# Stepwise mutation of a minibinder against an Azoarcus SYLF domain protein

The target is a lipid-binding SYLF domain-containing protein from Azoarcus.

Target sequence: MFPRSRTTLALLLLATASPTAQAADEAAQQRAEIHRMCDEALSTLYAARPTARTIVARSAGYGCFSGFGVSLLLGGAGARGMVRDNASGEVVYMNMGQASAGLDIGIKDYREVLVFRDRETIQRFVESGWQIAGTANATLRVSDRGLASEITEALRDPIAIYPMTRAGLAAGVAAGGRRYWRDEQIN

Starting binder sequence: NKELIKLFKKEVKDFVYMYKIFFPEDDGNFGFADGETNEEFEKVIYKFFEKQLKKLIKMYKKILKESQ

Computed backbone of the complex, before any changes:
């Protein structure tokens, strides 16, 4: 009695990705990660500060940034994120760098939500970039007051900033130079 | 000391990255918050980089001392 031999022809699907296809796939993954980060940051903000939902809805638009850390011994931070125009739904992906005396929270745990009062500010922010010397009208921290007062204060300045961690609102960040600019690779 | 040299190389890389953010080759026409000027921003940034450079020099001097 001869043993049966079965030859199974395995089809090997060779997936070859060109360098251009890999670059496009990486950009799409980065954009998707930024959107997930932004959804999480907004959810964290709304859980910690329910009035922020009304503020963001009544704003011209918002931005979300998550830190990836560049710490020269307490001094530098980098972040990546996006800005959304509420009227058009347009999204622009952006970077941030901070030159400050350090952060009270871990750089990689850092997040922020920006709220824009008007569309002119959004357009300037995403097209030309934006900078802050640390004494700007942008609010790095918003007081917790009654709903009407809090909305008025948050939309008084062109940009309001809600600093946070992945766990909740932060007490604030050190004052210092900040710069936001358009991402060249993923837009 | 390999660990100190490795840390120094990382800190230099981070310094160069931060430098490119604040001193880009193409001059951006950055917006700014009300009541602030480009000159005020530049003063803050130069002071930051001067401080960081002093830290790097101190670290380098420590590497030289420990290589003896």
């Amino acid at each position: 009695m001869f043993p049966r031999s079965r030859t199974t022809l395995a089809l090997l699907l060779l997936a070859t990705a060109s360098p251009t296809a890999q670059a496009a796939d990486e950009a799409a993954q980065q954009r998707a990660e930024i959107h997930r980060m932004c959804d999480e940051a907004l959810s964290t903000l709304y859980a910690a500060r329910p009035t922020a939902r009304t503020i963001v809805a009544r704003s011209a638009g918002y931005g979300c940034f998550s830190g990836f850390g560049v710490s020269l011994l307490l001094g530098g931070a980098g972040a990546r994120g996006m800005v959304r125009d509420n009227a058009s739904g347009e999204v622009v992906y952006m970077n941030m760098g901070q030159a400050s005396a350090g952060l009270d929270i871990g750089i990689k745990d850092y997040r922020e939500v920006l709220v824009f009062r008007d569309r002119e500010t959004i357009q300037r922010f995403v097209e030309s970039g934006w900078q802050i010397a640390g004494t700007a009208n942008a609010t790095l921290r918003v007081s917790d007051r009654g709903l009407a007062s809090e909305i008025t204060e948050a939309l008084r300045d062109p940009i309001a900033i809600y600093p946070m961690t992945r766990a909740g609102l932060a007490a604030g960040v050190a004052a210092g130079g900040r710069r936001y600019w358009r991402d060249e690779q993923i837009n | 000391n390999k660990e100190l040299i490795k840390l120094f190389k990382k800190e230099v890389k981070d310094f160069v990255y931060m430098y490119k953010i604040f001193f880009p080759e193409d001059d951006g026409n950055f917006g700014f918050a009300d009541g602030e000027t480009n000159e005020e921003f530049e003063k803050v940034i130069y002071k930051f980089f001067e401080k960081q450079l002093k830290k790097l020099i101190k670290m380098y001097k420590k590497i030289l001392k420990e290589s003896q």

All structures and binding outcomes described here are computed predictions, and none has been tested experimentally.

## 1. Phe30Tyr and Lys51Val

Binder Phe30, in the loop between the two helices, lies against target Gly129, Trp130, Gln131 and Arg179. Lys51, in helix 2, makes no persistent contact. In the Phe30Tyr/Lys51Val variant, the predicted interaction with the target is strengthened, and this design becomes the reference.

Tyr30 keeps the ring's contacts and adds a backbone hydrogen bond with target Arg124, while binder Phe48 gains target Gly76. Val51 remains off the interface, so the tyrosine is the likelier contributor, although neither mutation is tested alone.

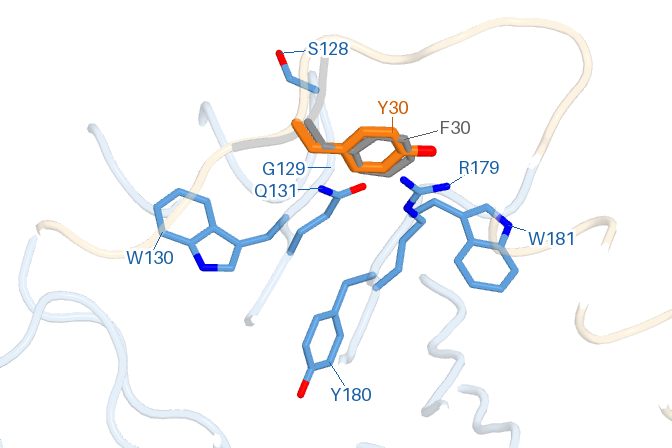
Phe30Tyr near target Trp130, Gln131 and Arg179, with the old side chain gray, the new one orange and target residues blue. In every panel, a dashed line is a polar contact in that particular model; some don't hold up in repeat predictions, and the text doesn't count them.

## 2. Asp14Asn

Binder Asp14, in helix 1, rests on target Val70. Compared with the reference, Asp14Asn produces about equivalent predicted binding and is not retained.

Asn14 keeps Val70, hydrogen-bonds to its backbone and also touches target Ser71. The charge appears dispensable, and the new bond may merely replace one with water.

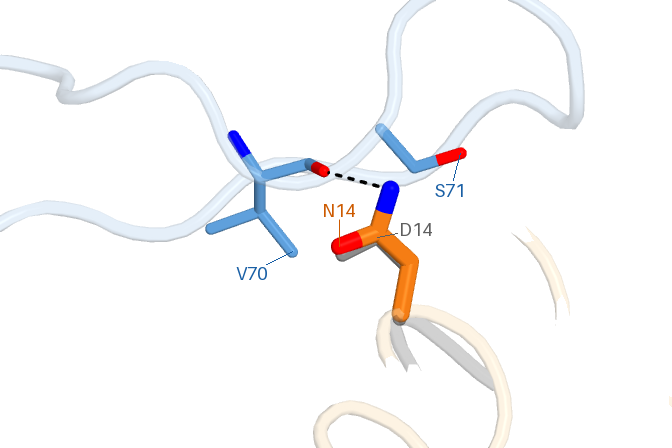
Asp14Asn beside target Val70 and Ser71.

## 3. Tyr30Phe and Ala33Phe

Binder Tyr30 covers target Gly129 to Gln131 and Arg179, whereas Ala33, further along the loop, only grazes Trp130 and Gln131. Judged against the reference, this variant's modelled hold on the target is much looser, and both mutations are dropped.

Phe33 takes over the tyrosine's patch, leaving Phe30 with only Arg179 and no bond to Arg124. Phe30 occupies that patch in the starting design, so competition between the rings is a plausible cause.

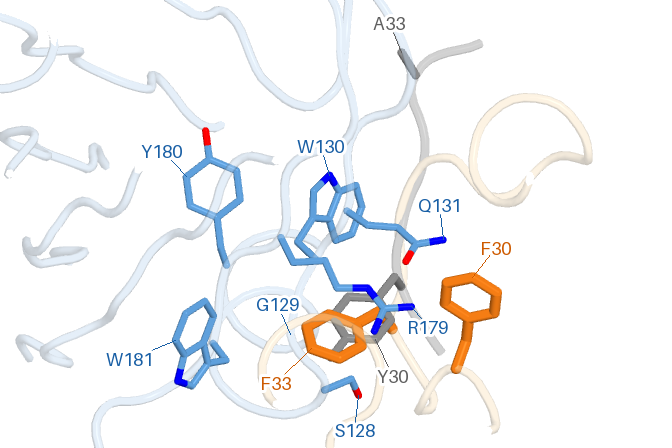
Tyr30Phe and Ala33Phe near target Trp130, Gln131 and Arg179, with the old binder laid onto the new pose.

## 4. Asp14Glu and Met18His

In binder helix 1, Asp14 touches target Val70, and Met18 lies against Val70 and Gly76. Bearing Asp14Glu and Met18His, the binder is predicted to bind far less strongly, and the reference stands.

No reliable pose emerges. A polar, rigid imidazole may suit this nonpolar surface less well than flexible methionine, but the longer Glu14 could also contribute.

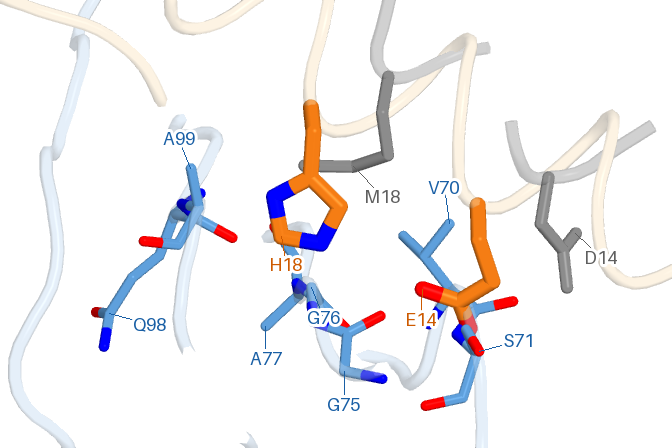
Met18His and Asp14Glu near target Val70, Gly76 and Ala99, with the variant laid onto the earlier design's pose.

## 5. Gly31Pro

Binder Gly31, in the loop, forms backbone-to-backbone hydrogen bonds with target Gly129 and Gln131. In the Gly31Pro variant, the computed interaction is weakened, and the mutation is set aside.

Pro31 contacts target Arg124, Ser128, Gly129 and Trp130 and keeps the Gln131 bond. It has no amide hydrogen to donate and loses the Gly129 bond, while binder Phe41 loses target Arg178. In this loop sequence, the added packing apparently fails to repay those losses.

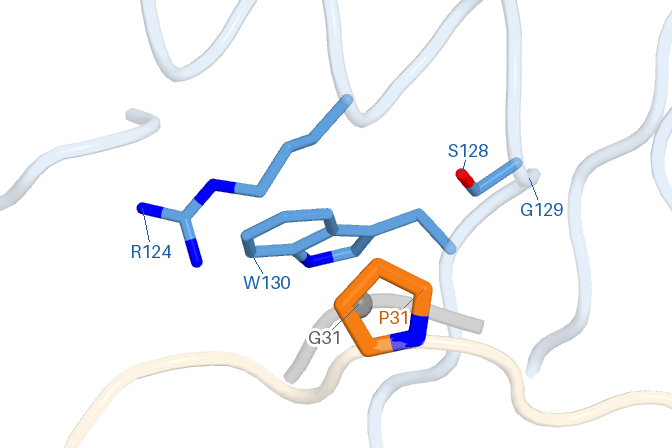
Gly31Pro beside target Arg124, Ser128, Gly129 and Trp130.

## 6. Asn29Phe and Tyr30Arg

Binder Asn29 brushes target Arg124 and Ser128, and its loop neighbor Tyr30 sits on Gly129 to Gln131 and Arg179. Relative to the reference, Asn29Phe with Tyr30Arg produces much looser predicted binding, so neither is kept.

Phe29 pairs its backbone with target Ser128 and reaches Gly129, Arg179 and Trp181, but Arg30 only skims Ser128 and Gly129. A ring at 29 seems not to replace one at 30, and target Arg179 may repel the new positive charge.

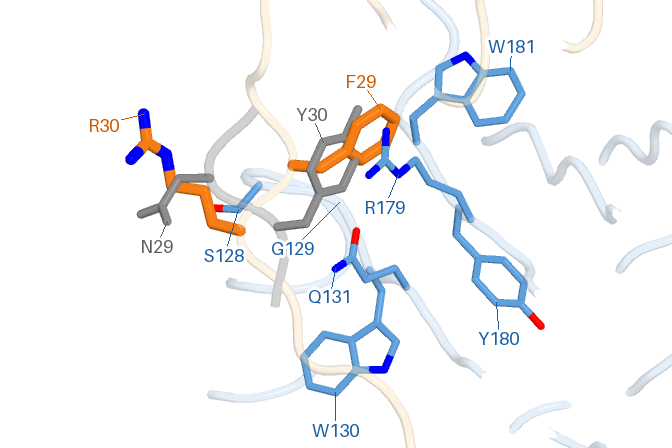
Tyr30Arg and Asn29Phe near target Ser128, Gly129, Arg179 and Trp181.

## 7. Glu36Ile

Binder Glu36, late in the loop, touches target Ala133 and hydrogen-bonds to its backbone. Against the reference, the Glu36Ile variant's predicted hold is much looser, and glutamate stays.

Ile36 still touches Ala133, but its hydrocarbon side chain cannot form the bond, and binder Phe41 loses target Arg179. This single mutation suggests that the polar link helps seat both the loop and the start of helix 2.

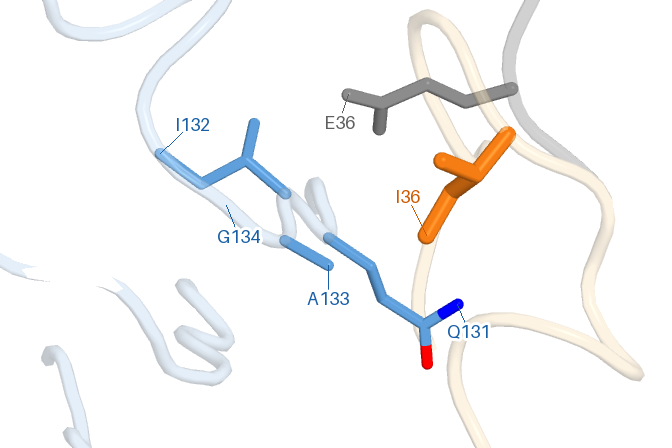
Glu36Ile beside target Ile132, Ala133 and Gly134.

## 8. Glu11His and Ile45Pro

Binder Glu11, in helix 1, hydrogen-bonds to target Ser71 and touches Leu74. Ile45, in helix 2, lightly meets target Ala99 and Gly177. With Glu11His and Ile45Pro, the binder is expected to bind less strongly, and the pair is discarded.

His11 keeps Leu74 but loses the Ser71 bond. Pro45 settles against Ala99 and Gly177, while binder Tyr17 moves from target Val70 to Trp181. The missing bond, helix distortion by proline, or both could be responsible.

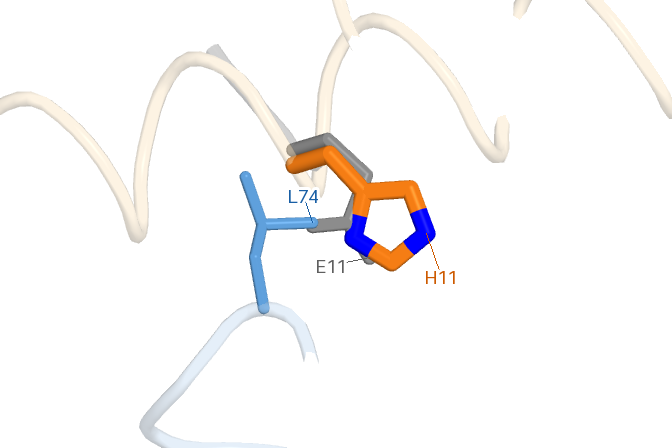
Glu11His beside target Leu74, with the old binder laid onto the new pose.

## 9. Tyr30Glu and Glu36Arg

In the binder loop, Tyr30 lies over target Gly129 to Gln131 and Arg179, and Glu36 bonds to the Ala133 backbone. In the Tyr30Glu/Glu36Arg variant, the modelled interaction is greatly weakened, leaving the reference unchanged.

Glu30 makes only a backbone hydrogen bond with target Gln131, while Arg36 still bonds to Ala133. The pose shifts, breaking the backbone bonds of binder Gly31 to Gly129 and Gln131, and of binder Phe22 to Arg179. Losing the ring may unseat the loop, though the charge reversal at 36 cannot be excluded.

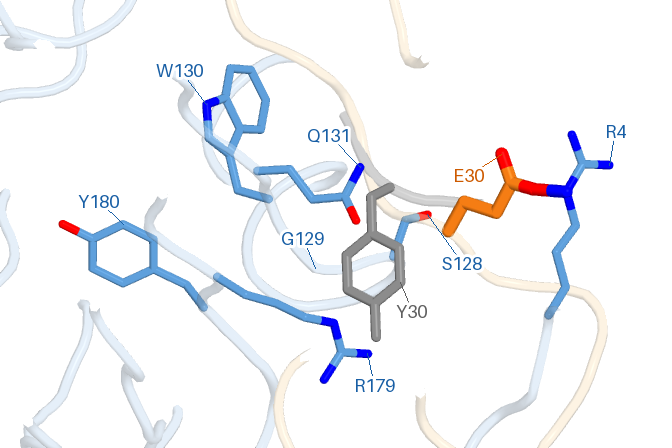
Tyr30Glu near target Trp130, Gln131 and Arg179.

## 10. Glu11Ala and Phe41Tyr

Binder Glu11 contacts target Ser71 and Leu74. Phe41, in helix 2, bridges target Gln131 to Ala133 and Gly177 to Arg179. Compared with the reference, Glu11Ala with Phe41Tyr produces looser predicted binding and is not adopted.

Ala11 retains only Leu74, and Tyr41 retains only Gln131 to Ala133. The added hydroxyl may not fit between the two target segments, but the lost Ser71 bond is an alternative explanation.

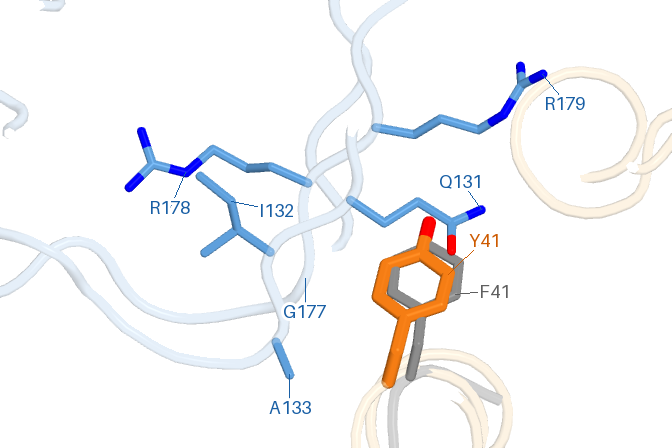
Phe41Tyr with target Gln131 to Ala133 and Gly177 to Arg179.

## 11. Asn29His and Phe48Met

Binder Asn29 sits at the edge of target Arg124 and Ser128. Phe48, in helix 2, covers target Gly75, Gly76, Ala99 and Ser100. Judged against the reference, this variant's computed hold is looser, and both mutations are rejected.

His29 remains peripheral. Met48 keeps Ala99 and Ser100 but trades Gly75 and Gly76 for Ala101 and Gly176. Glycines leave a strand's backbone exposed, and a flat ring probably covers it better than a thin chain does.

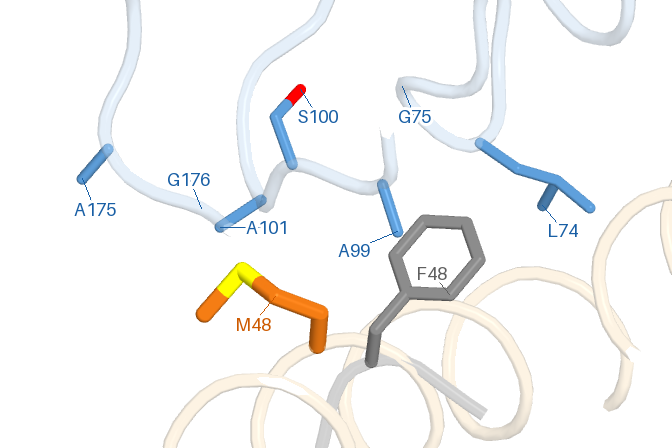
Phe48Met near target Gly75, Ala99, Ser100 and Gly176.

## 12. Glu36Phe and Phe41Leu

Binder Glu36 bonds to target Ala133, next to where binder Phe41 spans Gln131 to Ala133 and Gly177 to Arg179. Bearing Glu36Phe and Phe41Leu, the binder is predicted to bind far less strongly, and neither is carried forward.

The complex cannot be modelled with confidence. Phenylalanine, like isoleucine in step 7, cannot supply the side-chain bond at 36, and leucine may be too small to bridge the site at 41.

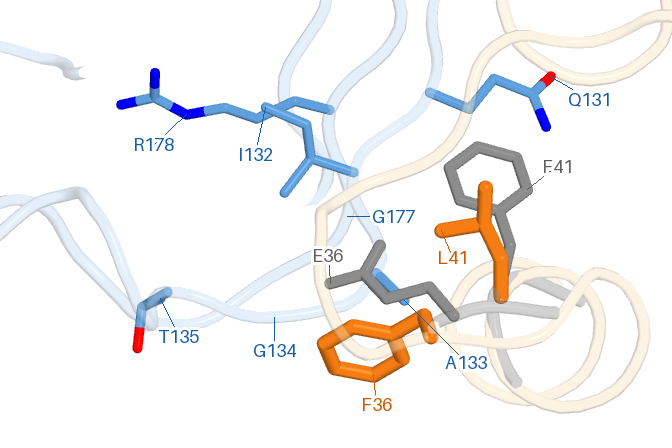
Phe41Leu and Glu36Phe near target Gln131, Ala133 and Gly177, with the variant laid onto the earlier design's pose.

## 13. Phe32Asn

Binder Phe32, in the loop, makes only glancing contact with target Trp130 and Gln131. In the Phe32Asn variant, the predicted interaction is strengthened, making it the new reference.

Asn32 hydrogen-bonds to Gln131. Binder Met18 gains target Ala99 and binder Asp34 gains Pro158, while binder Phe22 loses Gly97. A small amide that pairs with glutamine appears more useful here than a poorly buried ring.

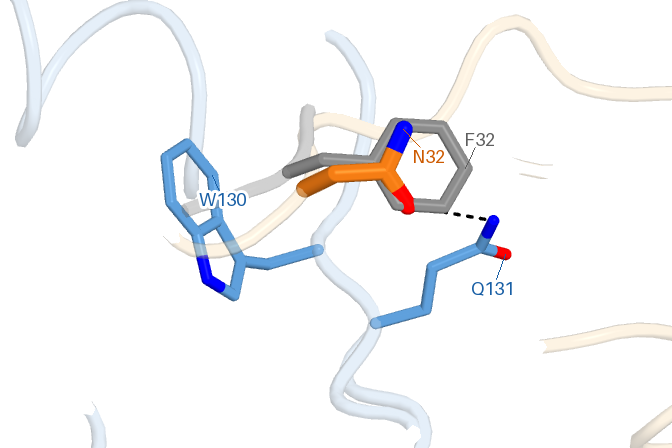
Phe32Asn beside target Trp130 and Gln131.

## 14. Gly31Pro and Lys55Arg

Binder Gly31 pairs with the backbone of target Gly129 and Gln131, and Lys55, in helix 2, hydrogen-bonds to the Leu73 backbone. Relative to the reference, Gly31Pro with Lys55Arg produces tighter predicted binding, and both are carried forward.

Pro31 makes the same contacts as in step 5, and Arg55 lies against Leu73 without the hydrogen bond. Binder Glu11 and Asp14 gain target Leu72, and binder Ala33 gains Trp130. The contrast with step 5 could reflect Arg55, or a loop that accommodates proline better with Asn32 beside it; no variant separates these possibilities.

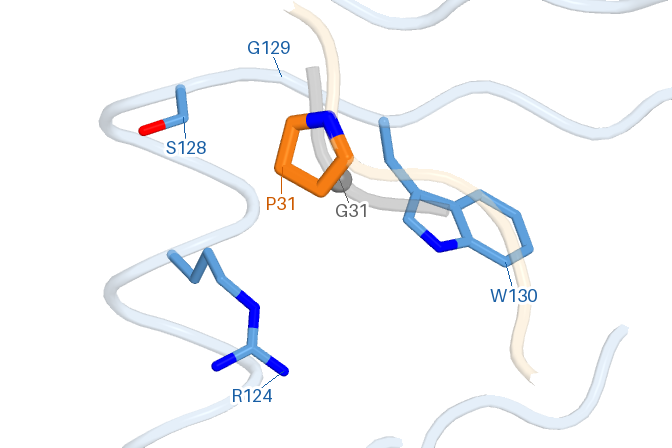
Gly31Pro with target Arg124, Ser128, Gly129 and Trp130.

## 15. Phe22Asn and Tyr30Arg

Binder Phe22, in helix 1, contacts target Gln98, Ala99 and Arg179, with a backbone hydrogen bond to the last. Binder Tyr30 touches Gly129, Gln131 and Arg179. Against the reference, this variant's expected hold is much looser, and the pair is dropped.

No dependable pose is obtained. Both rings around target Arg179 are removed together, which probably leaves that region poorly packed, but their separate contributions are unknown.

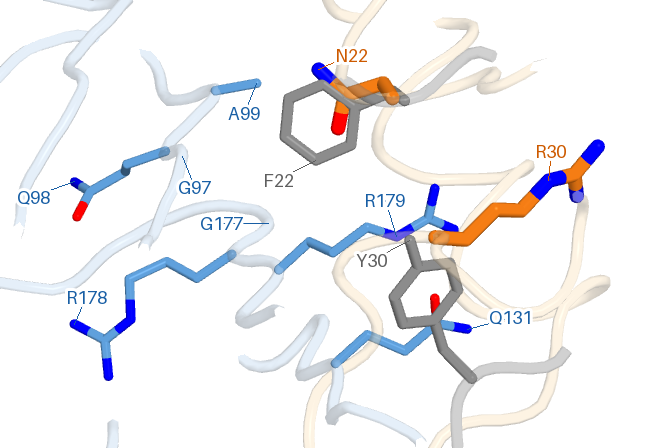
Phe22Asn and Tyr30Arg near target Ala99, Gln131 and Arg179, with the variant laid onto the earlier design's pose.

## 16. Pro31Leu and Asn32Met

Binder Pro31 nestles against target Arg124 and Ser128 to Trp130, and Asn32 hydrogen-bonds to Gln131. Carrying Pro31Leu and Asn32Met, the binder binds less strongly in the prediction, and the reference stands.

Leu31 restores the Gly129 backbone bond but packs only against Arg124 and Trp130. Met32 touches Gln131 without bonding, and binder Phe41 loses target Gly177 and Arg178. The result agrees with a preference for an amide at 32, although a more flexible loop may also matter.

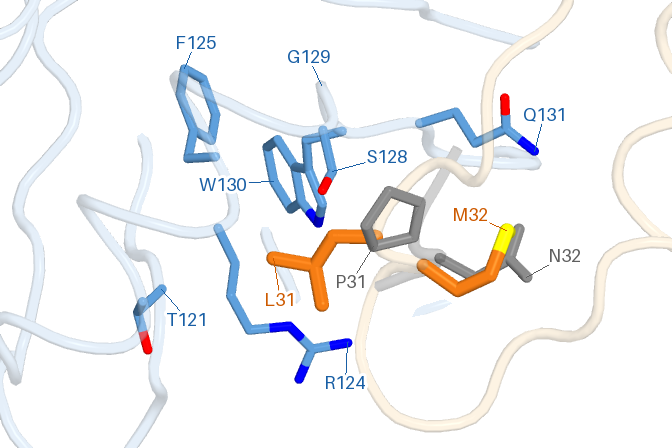
Pro31Leu and Asn32Met near target Arg124, Trp130 and Gln131.

## 17. Gln52Val

Binder Gln52, in helix 2, rests on target Leu72. In the Gln52Val variant, the computed interaction is greatly weakened, and glutamine is retained.

Val52 touches target Leu74 instead. Binder Glu11 also loses Leu72, and binder Asp34 loses Pro158. Short, branched valine may fail to support the Leu72 loop and is less favorable in helices, but the contacts do not fully explain so large an effect.

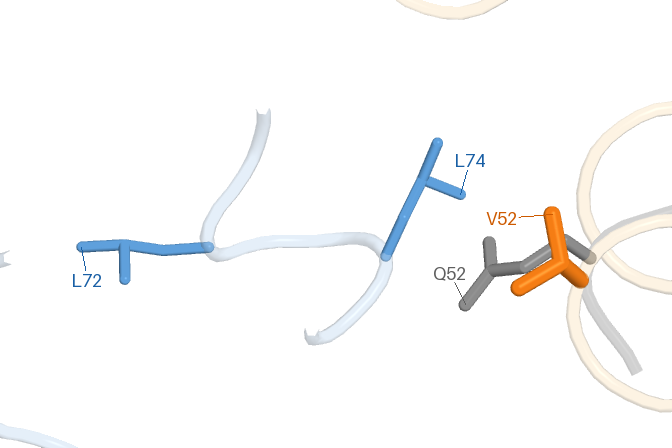
Gln52Val beside target Leu72 and Leu74.

## Final design and the target's preferences

The best design is the reference from step 14, carrying Phe30Tyr, Gly31Pro, Phe32Asn, Lys51Val and Lys55Arg. Its interface is modelled confidently, and its predicted binding is far stronger than that of the starting design.

Final binder sequence: NKELIKLFKKEVKDFVYMYKIFFPEDDGNYPNADGETNEEFEKVIYKFFEVQLKRLIKMYKKILKESQ

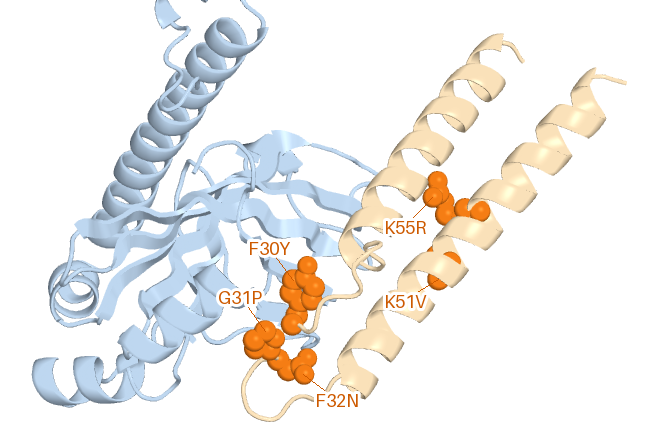
The whole final complex, with the target pale blue, the binder pale orange and side chains that differ from the start as orange spheres.

The predictions favor aromatic rings at binder positions 22, 30 and 41 around target Arg179, and at 48 over target Gly75, Gly76 and Ala99, with methionine at 18 against target Val70. This evidence comes from paired mutations, so the individual assignments are tentative.

Single mutations give firmer support for asparagine at 32, bonding to target Gln131, glutamate at 36, bonding to the Ala133 backbone, and glutamine at 52, against Leu72. Position 14 accepts aspartate or asparagine. Proline at 31 is favored only in the design that also carries Asn32 and Arg55.

The predictions argue against charged residues at 30, a competing ring at 33, and nonpolar replacements at 32, 36 or 52. They favor a binder that lays flat rings over the target's strands and keeps its loop hydrogen-bonded along target Gln131 to Gly134.